Reading Substitutions at a Binder Interface: A Minibinder Against a KARI Rossmann Domain

The target is the N-terminal Rossmann domain of ketol-acid reductoisomerase (NADP(+)), KARI, from Salinispora arenicola.

Target sequence: VEVFYDDDADLGLIQGRTVAVIGYGSQGHAHALSLRDSGVDVVIGLPAGSKSRPKAEEQGLRVRTPAEAAAEADIIMILAPDTAQRALYTESIAPHLAAGKALFFGHGFNIRYGLIQPPADVDVAMVAPKGPGHLVRRQYVDGKGVPCLVAVEQDASGNAFGLALAYAKAIGGTRAGAIRT

Starting minibinder sequence: VDEKLVEYVFNEVVKSDEFYELVKEFDMPLTSFTAWTFVNDDDDFFFEFVKEVLLEMGLDPGEEQIYAFEWLVEIVQNEISQFIYEYKLAQQ

Co-folded model of the target and the binder:
Amino acid sequence: VEVFYDDDADLGLIQGRTVAVIGYGSQGHAHALSLRDSGVDVVIGLPAGSKSRPKAEEQGLRVRTPAEAAAEADIIMILAPDTAQRALYTESIAPHLAAGKALFFGHGFNIRYGLIQPPADVDVAMVAPKGPGHLVRRQYVDGKGVPCLVAVEQDASGNAFGLALAYAKAIGGTRAGAIRT
Amino acid sequence: VDEKLVEYVFNEVVKSDEFYELVKEFDMPLTSFTAWTFVNDDDDFFFEFVKEVLLEMGLDPGEEQIYAFEWLVEIVQNEISQFIYEYKLAQQ
Repeated sequence: VEVFYDDDADLGLIQGRTVAVIGYGSQGHAHALSLRDSGVDVVIGLPAGSKSRPKAEEQGLRVRTPAEAAAEADIIMILAPDTAQRALYTESIAPHLAAGKALFFGHGFNIRYGLIQPPADVDVAMVAPKGPGHLVRRQYVDGKGVPCLVAVEQDASGNAFGLALAYAKAIGGTRAGAIRT
Repeated sequence: VDEKLVEYVFNEVVKSDEFYELVKEFDMPLTSFTAWTFVNDDDDFFFEFVKEVLLEMGLDPGEEQIYAFEWLVEIVQNEISQFIYEYKLAQQ
């Protein structure tokens, strides 16, 4: 089993890029706030009627619809569970995927089993903390981390793993160990 | 996380009048994603409800079990989101 730590990850690969975090619940707030604290530009994707919009805005995060966030971002992280991913992807994300972008997931069932099939010219990876989102955020703030699973499903750029590992570092995962699966 | 505990807590939520009062507040276009967003928008309800269910079972999620408790709530929320989607779809 390959395990990667802070010294194995290059945070510079993700700094200066824009990450769309789709969803602002337990995992979403943890990813968004920790990414921003790590120097990553973040946009939140939420439906117009979501009561989480003011919660994210109160923290100083900009909020767009999922489609608008996907259009703006270099990396799109979908935190929705497997059962919610296909509608979101088809309606809001897929039209905005283009060469040079990356599509990340917290839950890999649909991508692993081909139920979501992104264009061949985007990186596709899973970054999945092994703990609840509130723990991910608490550990990050304390200078600690929660281990992450990292898997590359599609490597269009030649360095999808490096980018996924940088994401894991940005949320504190490589402090505790990023496990390549 | 114990699958039987998840199922028990899920069933307690979907039997409760409190839950259906919350569901009446759903006013987004119906998709599985908006149903999930709706559940994520109301963490406080689910944290309080699940804690009460555990206390009724004689379980107290103290500091030593906070990680397992938070995980349980997150999993239950995801299961509930699919239930809300199907419930609302059947009403159309």

Every structure and every verdict on binding below is computed, resting on how the interfaces of predicted structures are rated, and none of it has been measured.

1. What happens when two greasy contacts change together, as in the mutant M28V + F33H? The parent here is the starting design. Its M28, in a loop, lies against the target's P47 and G49, while F33, on helix 3, sits among the target's I22, P47, P66 and L88. The mutant is predicted to be strongly deleterious, so the parent stays. The model finds no reliable placement for it, which leaves no new contacts to read. A likely reason is that histidine is more polar than phenylalanine and suits such oily surroundings less well, though the shorter V28 may contribute.

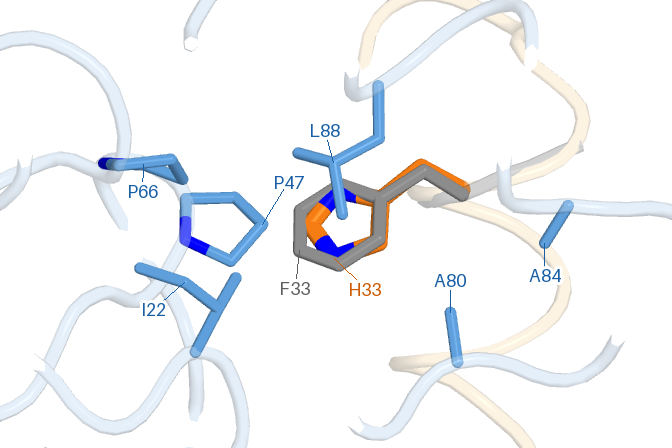
Close-up of F33H, with the old side chain in gray, the new one in orange and the target's I22, P47, P66, A80, A84 and L88 in blue. Each close-up shows one of several predicted models, with close polar atoms joined by dashes; a bond that most other predictions lack is treated as absent in the text.

2. Can the binder do without two of its acids, as in D41P + E70Q? On helix 3, the side chain of D41 hydrogen-bonds to the target's S50 and S52 and to the backbone of K51 and S52, and its own backbone bonds to K55. On helix 5, E70 touches the target's P132 and forms a salt bridge with R138. This mutant is expected to reduce affinity greatly, and the parent is kept. Again no trustworthy pose emerges. Both substitutions remove a negative charge that faces polar or positive target residues, which probably matters, but the pair cannot be split.

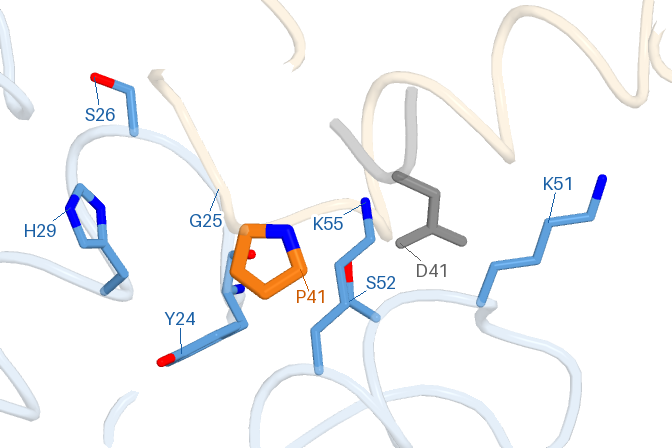
Close-up of D41P, with the mutant laid onto the earlier design's pose and the target's Y24, G25, S26, H29, K51, S52 and K55 drawn.

3. How does helix 3 respond to F33D + T37A? In the parent, F33 fills the greasy site formed by the target's I22, P47, P66 and L88, and T37, one turn further along, rests on P47. The prediction is strongly deleterious, and neither substitution is carried forward. The mutant has no dependable predicted pose. Placing a charged aspartate among nonpolar target residues is the plausible culprit, with the part played by T37A unknown.

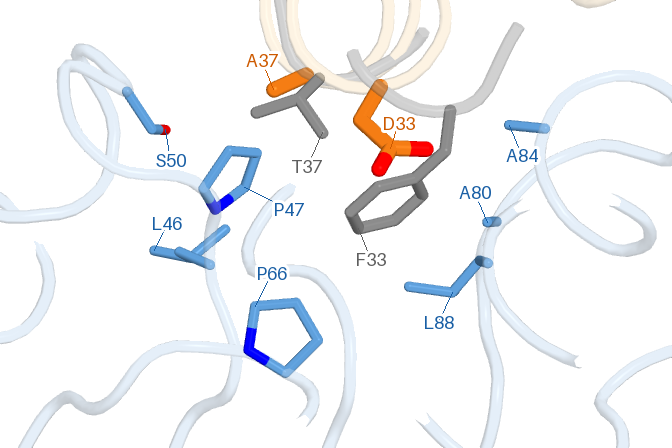
Close-up of F33D and T37A, with the target's L46, P47, S50, P66, A80, A84 and L88 drawn.

4. Would greasier side chains serve helix 5 better, as in E70L + E74V? The parent's E70 contacts the target's P132 and pairs with R138. Its E74 hydrogen-bonds to the target's S26 and Q27 and to the backbone of G133, and also touches Q27 and P132. The mutant is predicted to be far worse than the parent, which remains in place. Its binding mode is left unresolved by the model. Leucine and valine can offer neither charge nor side-chain hydrogen bonds, so the lost polar partners are a reasonable explanation for the pair.

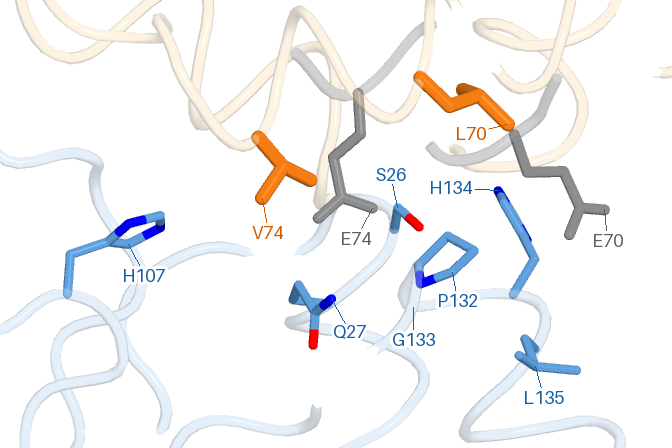
Close-up of E74V and E70L, with the mutant laid onto the earlier design's pose and the target's S26, Q27, H107, P132, G133, H134 and L135 drawn.

5. What if the acids are altered more gently, as in D41Q + E74D? The parent's D41 holds the target's S50, K51, S52 and K55, and its E74 holds S26, Q27 and G133. This mutant is predicted to be deleterious, and the parent stands. Q41 keeps the backbone of K51 and, through its own backbone, K55, but loses S50 and S52. D74 only grazes S26, P132 and G133. Elsewhere, the E25 salt bridge with K51 and the S32 hydrogen bond to the backbone of T83 disappear, while M28 reaches S50 and F33 reaches A80. Aspartate is shorter than glutamate, which may explain the weakened contacts at position 74.

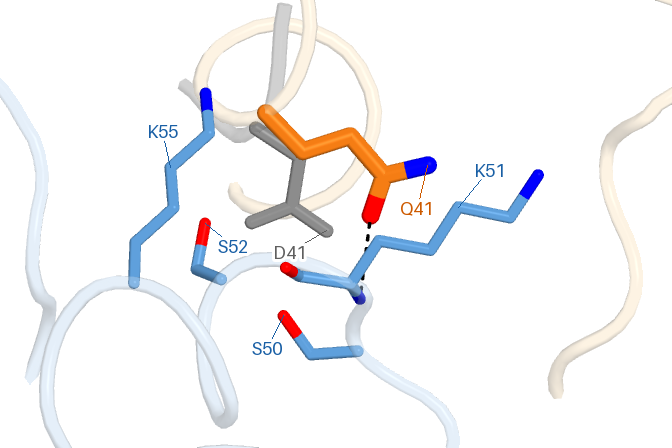
Close-up of D41Q, with the target's S50, K51, S52 and K55 drawn.

6. Does helix 5 tolerate trimming, as in Y67F + E70A? In the parent, Y67 touches the target's L135, and E70 touches P132 while forming its salt bridge with R138. The mutant is expected to reduce affinity severely, so both changes are dropped. No believable pose is available for comparison. Alanine cannot pair with R138, and that loss of charge is the simplest explanation, although Y67F changes at the same time.

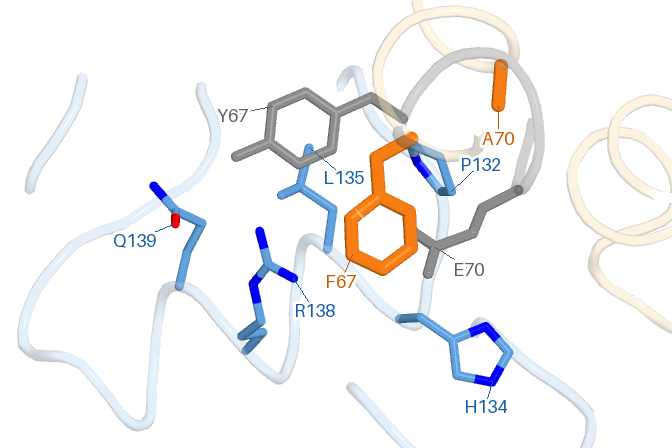
Close-up of Y67F and E70A, with the target's P132, H134, L135, R138 and Q139 drawn.

7. What do E25Q + N78F do? E25, on helix 2, forms a salt bridge with the target's K51, and N78, on helix 5, lies against P81. The pair is predicted to be neutral, and the parent is retained. Q25 makes only a marginal contact with K51, while F78 still rests on P81. F33 now reaches A80 and T37 reaches S50, but S32 loses its bond to the backbone of T83 and E74 its bond to Q27. Small gains may be balancing small losses; at the least, the E25 salt bridge does not look essential.

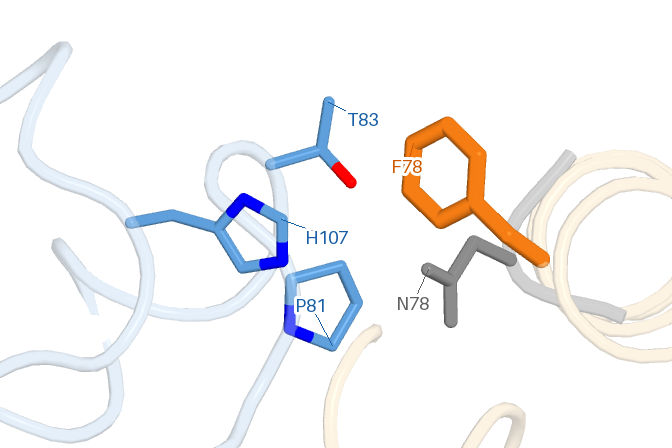
Close-up of N78F, with the target's P81, T83 and H107 drawn.

8. Can a new acid on helix 3 accompany a proline on helix 5, as in T37D + E70P? The parent's T37 touches the target's P47, and E70 touches P132 and pairs with R138. The mutant is predicted to be strongly deleterious, leaving the parent unchanged. D37 keeps P47 and adds a hydrogen bond to S50, but D41 gives up its own contacts with S50 while gaining a salt bridge with K55. P70 still touches P132 without R138. F33 gains A80, and S32 loses the backbone of T83. The missing salt bridge at position 70 is one likely cost, not separable from the reshuffling around D37.

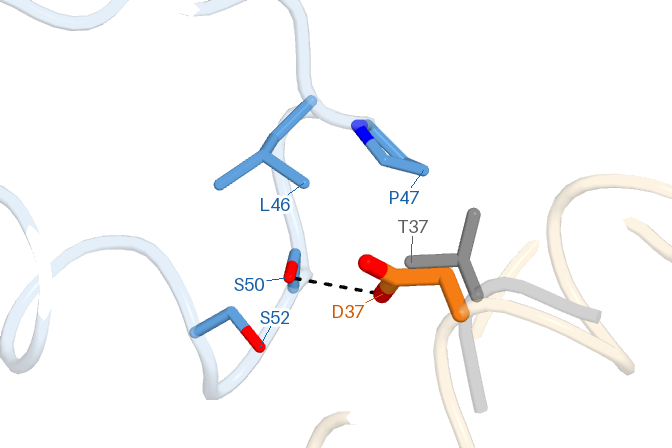
Close-up of T37D, with the target's L46, P47, S50 and S52 drawn.

9. Are the two tryptophans needed at full size, or will W36S + W71V do? On helix 3, W36 spans the target's G23, L79, A80 and P81; on helix 5, W71 covers G131 and P132. The mutant is predicted to be deleterious, and the parent keeps both tryptophans. S36 reaches only P81, and V71 only P132. F33 gains A80 and T37 gains S50, while S32 loses the backbone of T83 and E74 loses Q27. The smaller side chains probably leave too much of the target's surface uncovered, though the pair does not show which tryptophan matters more.

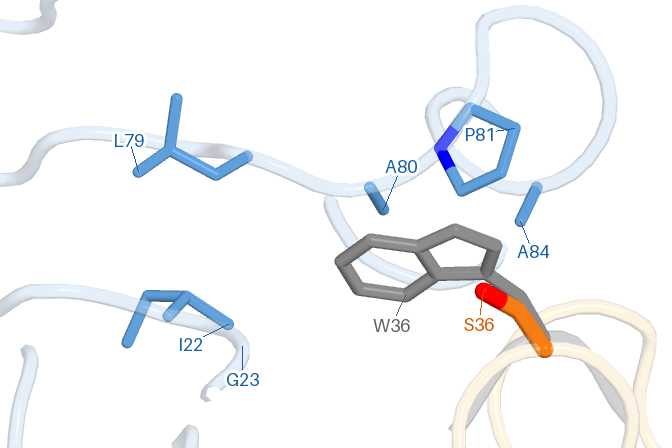
Close-up of W36S, with the target's I22, G23, L79, A80, P81 and A84 drawn.

10. Is there room for a larger residue at position 32, tested as S32Y + E74D? The parent's S32, on helix 3, hydrogen-bonds to the backbone of the target's T83 and touches A84. Its E74 bonds to S26, Q27 and the backbone of G133. The mutant is expected to reduce affinity, and the parent carries on. Y32 keeps A84 but not T83, and D74 keeps only S26. F33 trades I22 for G23 and A80, W36 trades L79 for G25, and F47 lets go of H134. Tyrosine's bulk may be what disturbs these neighbours, but E74D loses contacts as well.

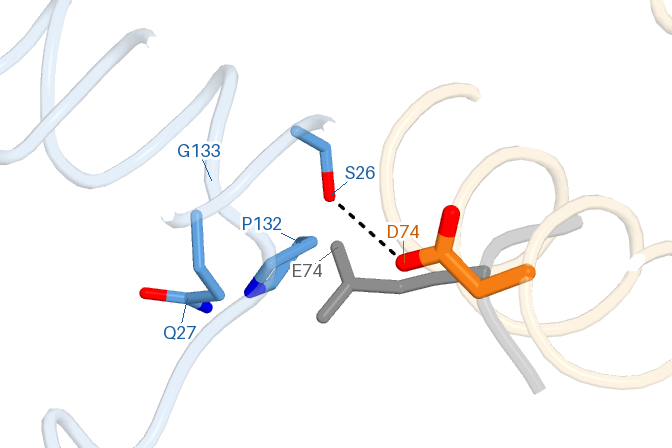
Close-up of E74D, with the target's S26, Q27, P132 and G133 drawn.

11. Would more bulk at the P47 contact help, as in T37F + N40Q? The parent's T37 rests on the target's P47, and N40, also on helix 3, rests on G25. This mutant is predicted to be far worse, so the parent is untouched. F37 does touch more of the target, reaching I22, G23, L46 and P47, and Q40 keeps G25. Yet M28 loses G49, and both F33 and T34 lose P47. The large ring seems to displace its neighbours rather than add to them.

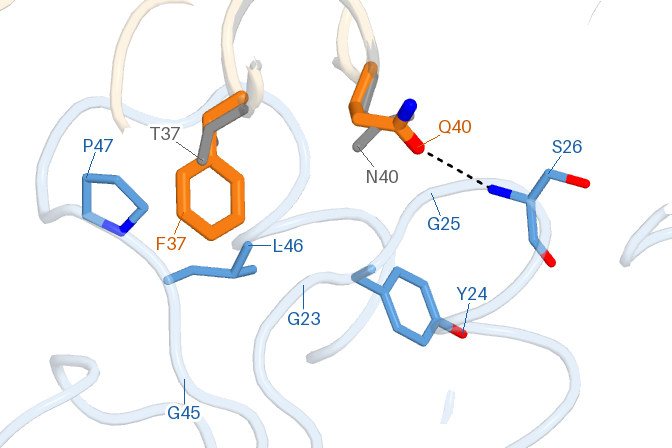
Close-up of T37F and N40Q, with the target's G23, Y24, G25, S26, G45, L46 and P47 drawn.

12. What follows from L59I + I66K at the edge of the interface? L59, in a loop, has no steady contact with the target, and I66, on helix 5, just grazes R138. The mutant is predicted to be beneficial and becomes the new parent, carrying both substitutions. I59 still makes no steady contact. K66 now rests against R138 even though both residues are positively charged. Like charges normally repel, so the contacts do not explain the gain.

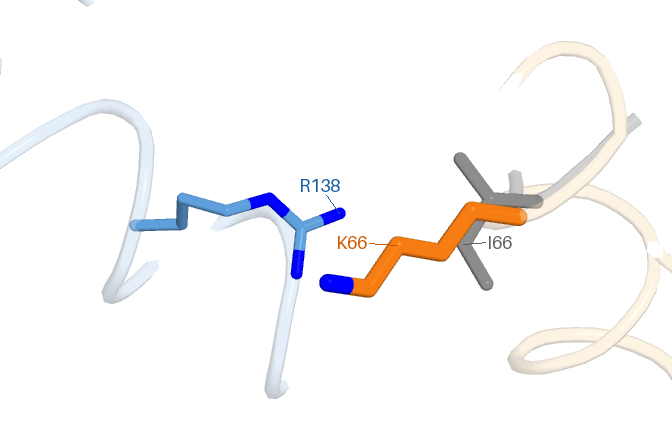
Close-up of I66K, with the target's R138 drawn.

13. How does that parent take T37V + Y67D? Its T37 touches the target's P47, and its Y67 touches L135. The pair is expected to enhance affinity, so V37 and D67 join the parent. V37 contacts both P47 and S50. D67 stays against L135 and adds a salt bridge with R138. The new pairing of opposite charges is a plausible source of the gain, but V37 may share in it.

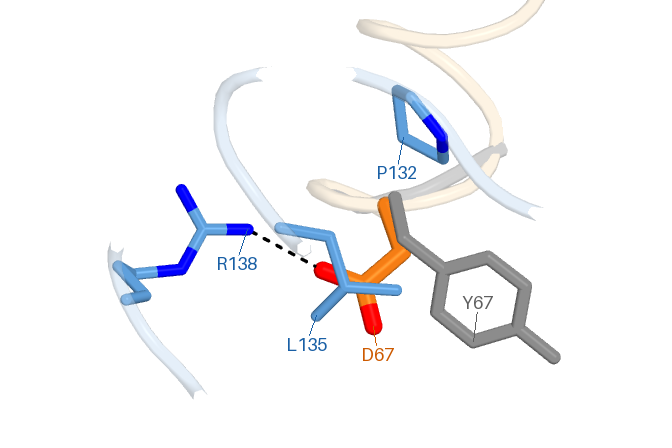
Close-up of Y67D, with the target's P132, L135 and R138 drawn.

14. Is one acid as good as another at position 41, as D41E + N78F asks? The parent's D41 bonds to the target's S50, K51, S52 and K55, and N78 lies against P81. The prediction is strongly deleterious, and the parent is kept. E41 holds on to S50, K51 and K55 but loses S52; F78 still touches P81, and F33 gains A80. Glutamate's extra length may suit this site poorly. N78F looked neutral beside E25Q, which shifts suspicion towards D41E without proving it, and so large a drop exceeds what the contacts show.

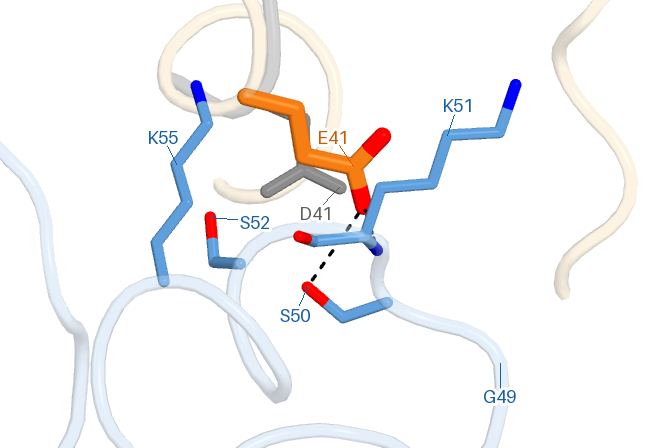
Close-up of D41E, with the target's G49, S50, K51, S52 and K55 drawn.

15. What if two acids are given up at once, as in D42N + D67I? D42, in a loop, forms a salt bridge with the target's K51, and D67 touches L135 and pairs with R138. The mutant is predicted to be beneficial, and it becomes the parent with N42 and I67. N42 has no steady contact with the target. I67 gives up R138 but lies against both P132 and L135, and F47, on helix 4, gains H134. A nonpolar side chain plausibly suits P132 and L135, though the effect of D42N cannot be separated.

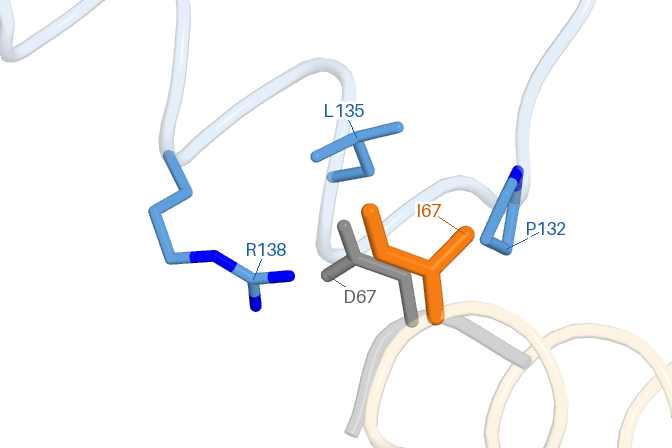
Close-up of D67I, with the target's P132, L135 and R138 drawn.

16. Can greasy residues of other shapes stand in, as in W36V + E70F? The parent's W36 covers the target's G23, L79, A80 and P81, and its E70 touches P132 and pairs with R138. The mutant is predicted to be deleterious, so the parent remains. V36 reaches only P81. F70 touches P132 and H134 but has no charge for R138. F33 gains A80, V37 gains S50, and S32 loses the backbone of T83. Valine's smaller size fits the shrunken contact at position 36, while the lost salt bridge may add to the cost.

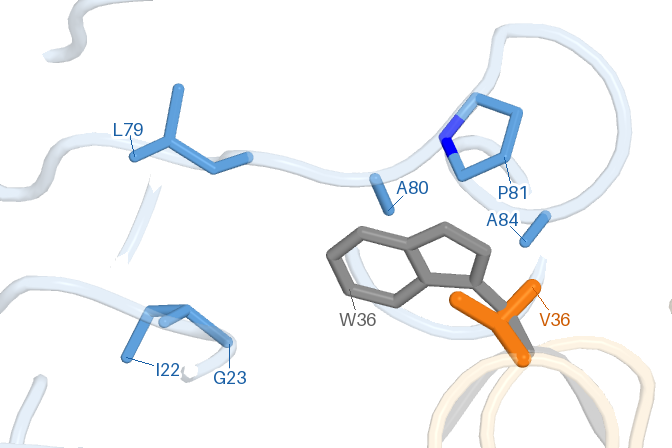
Close-up of W36V, with the target's I22, G23, L79, A80, P81 and A84 drawn.

The best design overall is the parent set by mutant 15. It differs from the starting design by T37V, D42N, L59I, I66K and Y67I, and is predicted to be far better than it.

Final minibinder sequence: VDEKLVEYVFNEVVKSDEFYELVKEFDMPLTSFTAWVFVNDNDDFFFEFVKEVLLEMGIDPGEEQKIAFEWLVEIVQNEISQFIYEYKLAQQ

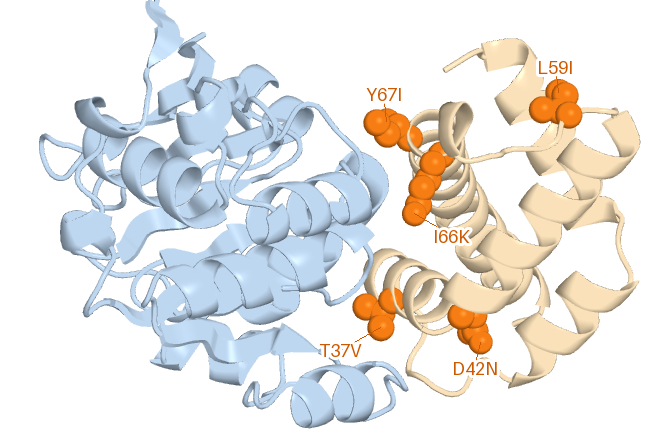
The whole final complex, with the target in pale blue, the binder in pale orange and the side chains that differ from the start as orange spheres.

What does this target want from a binder? The predictions favor a greasy, aromatic face on helix 3. F33 sits among the target's I22, P47, P66 and L88, and W36 covers G23, L79, A80 and P81. Polar or charged replacements at 33 and smaller ones at 36 all appear in mutants that fare worse, though always with a partner. Position 37 seems to want something modest and nonpolar: valine appears in a gain, while alanine, aspartate and phenylalanine appear in large losses.

Polar anchors matter too. Aspartate is favored at 41, beside the target's S50, K51, S52 and K55; proline, glutamine and even glutamate come with losses. On helix 5, glutamate is favored at 70, where it pairs with R138, and at 74, near S26, Q27 and G133. Every replacement tried at either position belongs to a worse mutant, but none was tested alone. W71 is best kept for G131 and P132, on the evidence of a single paired test.

Other positions are more forgiving. Position 67 accepts aspartate or isoleucine in improved mutants, so a tyrosine is not required there. The salt bridges from E25 and D42 to K51 appear dispensable, and N78F looks tolerable beside E25Q. K66 comes with a gain despite its like-charged neighbour R138, a result better noted than turned into a rule. Above all, the predictions advise against charge in the greasy pocket around F33, against bulk that pushes neighbours aside, and against giving up the acids at 41, 70 and 74.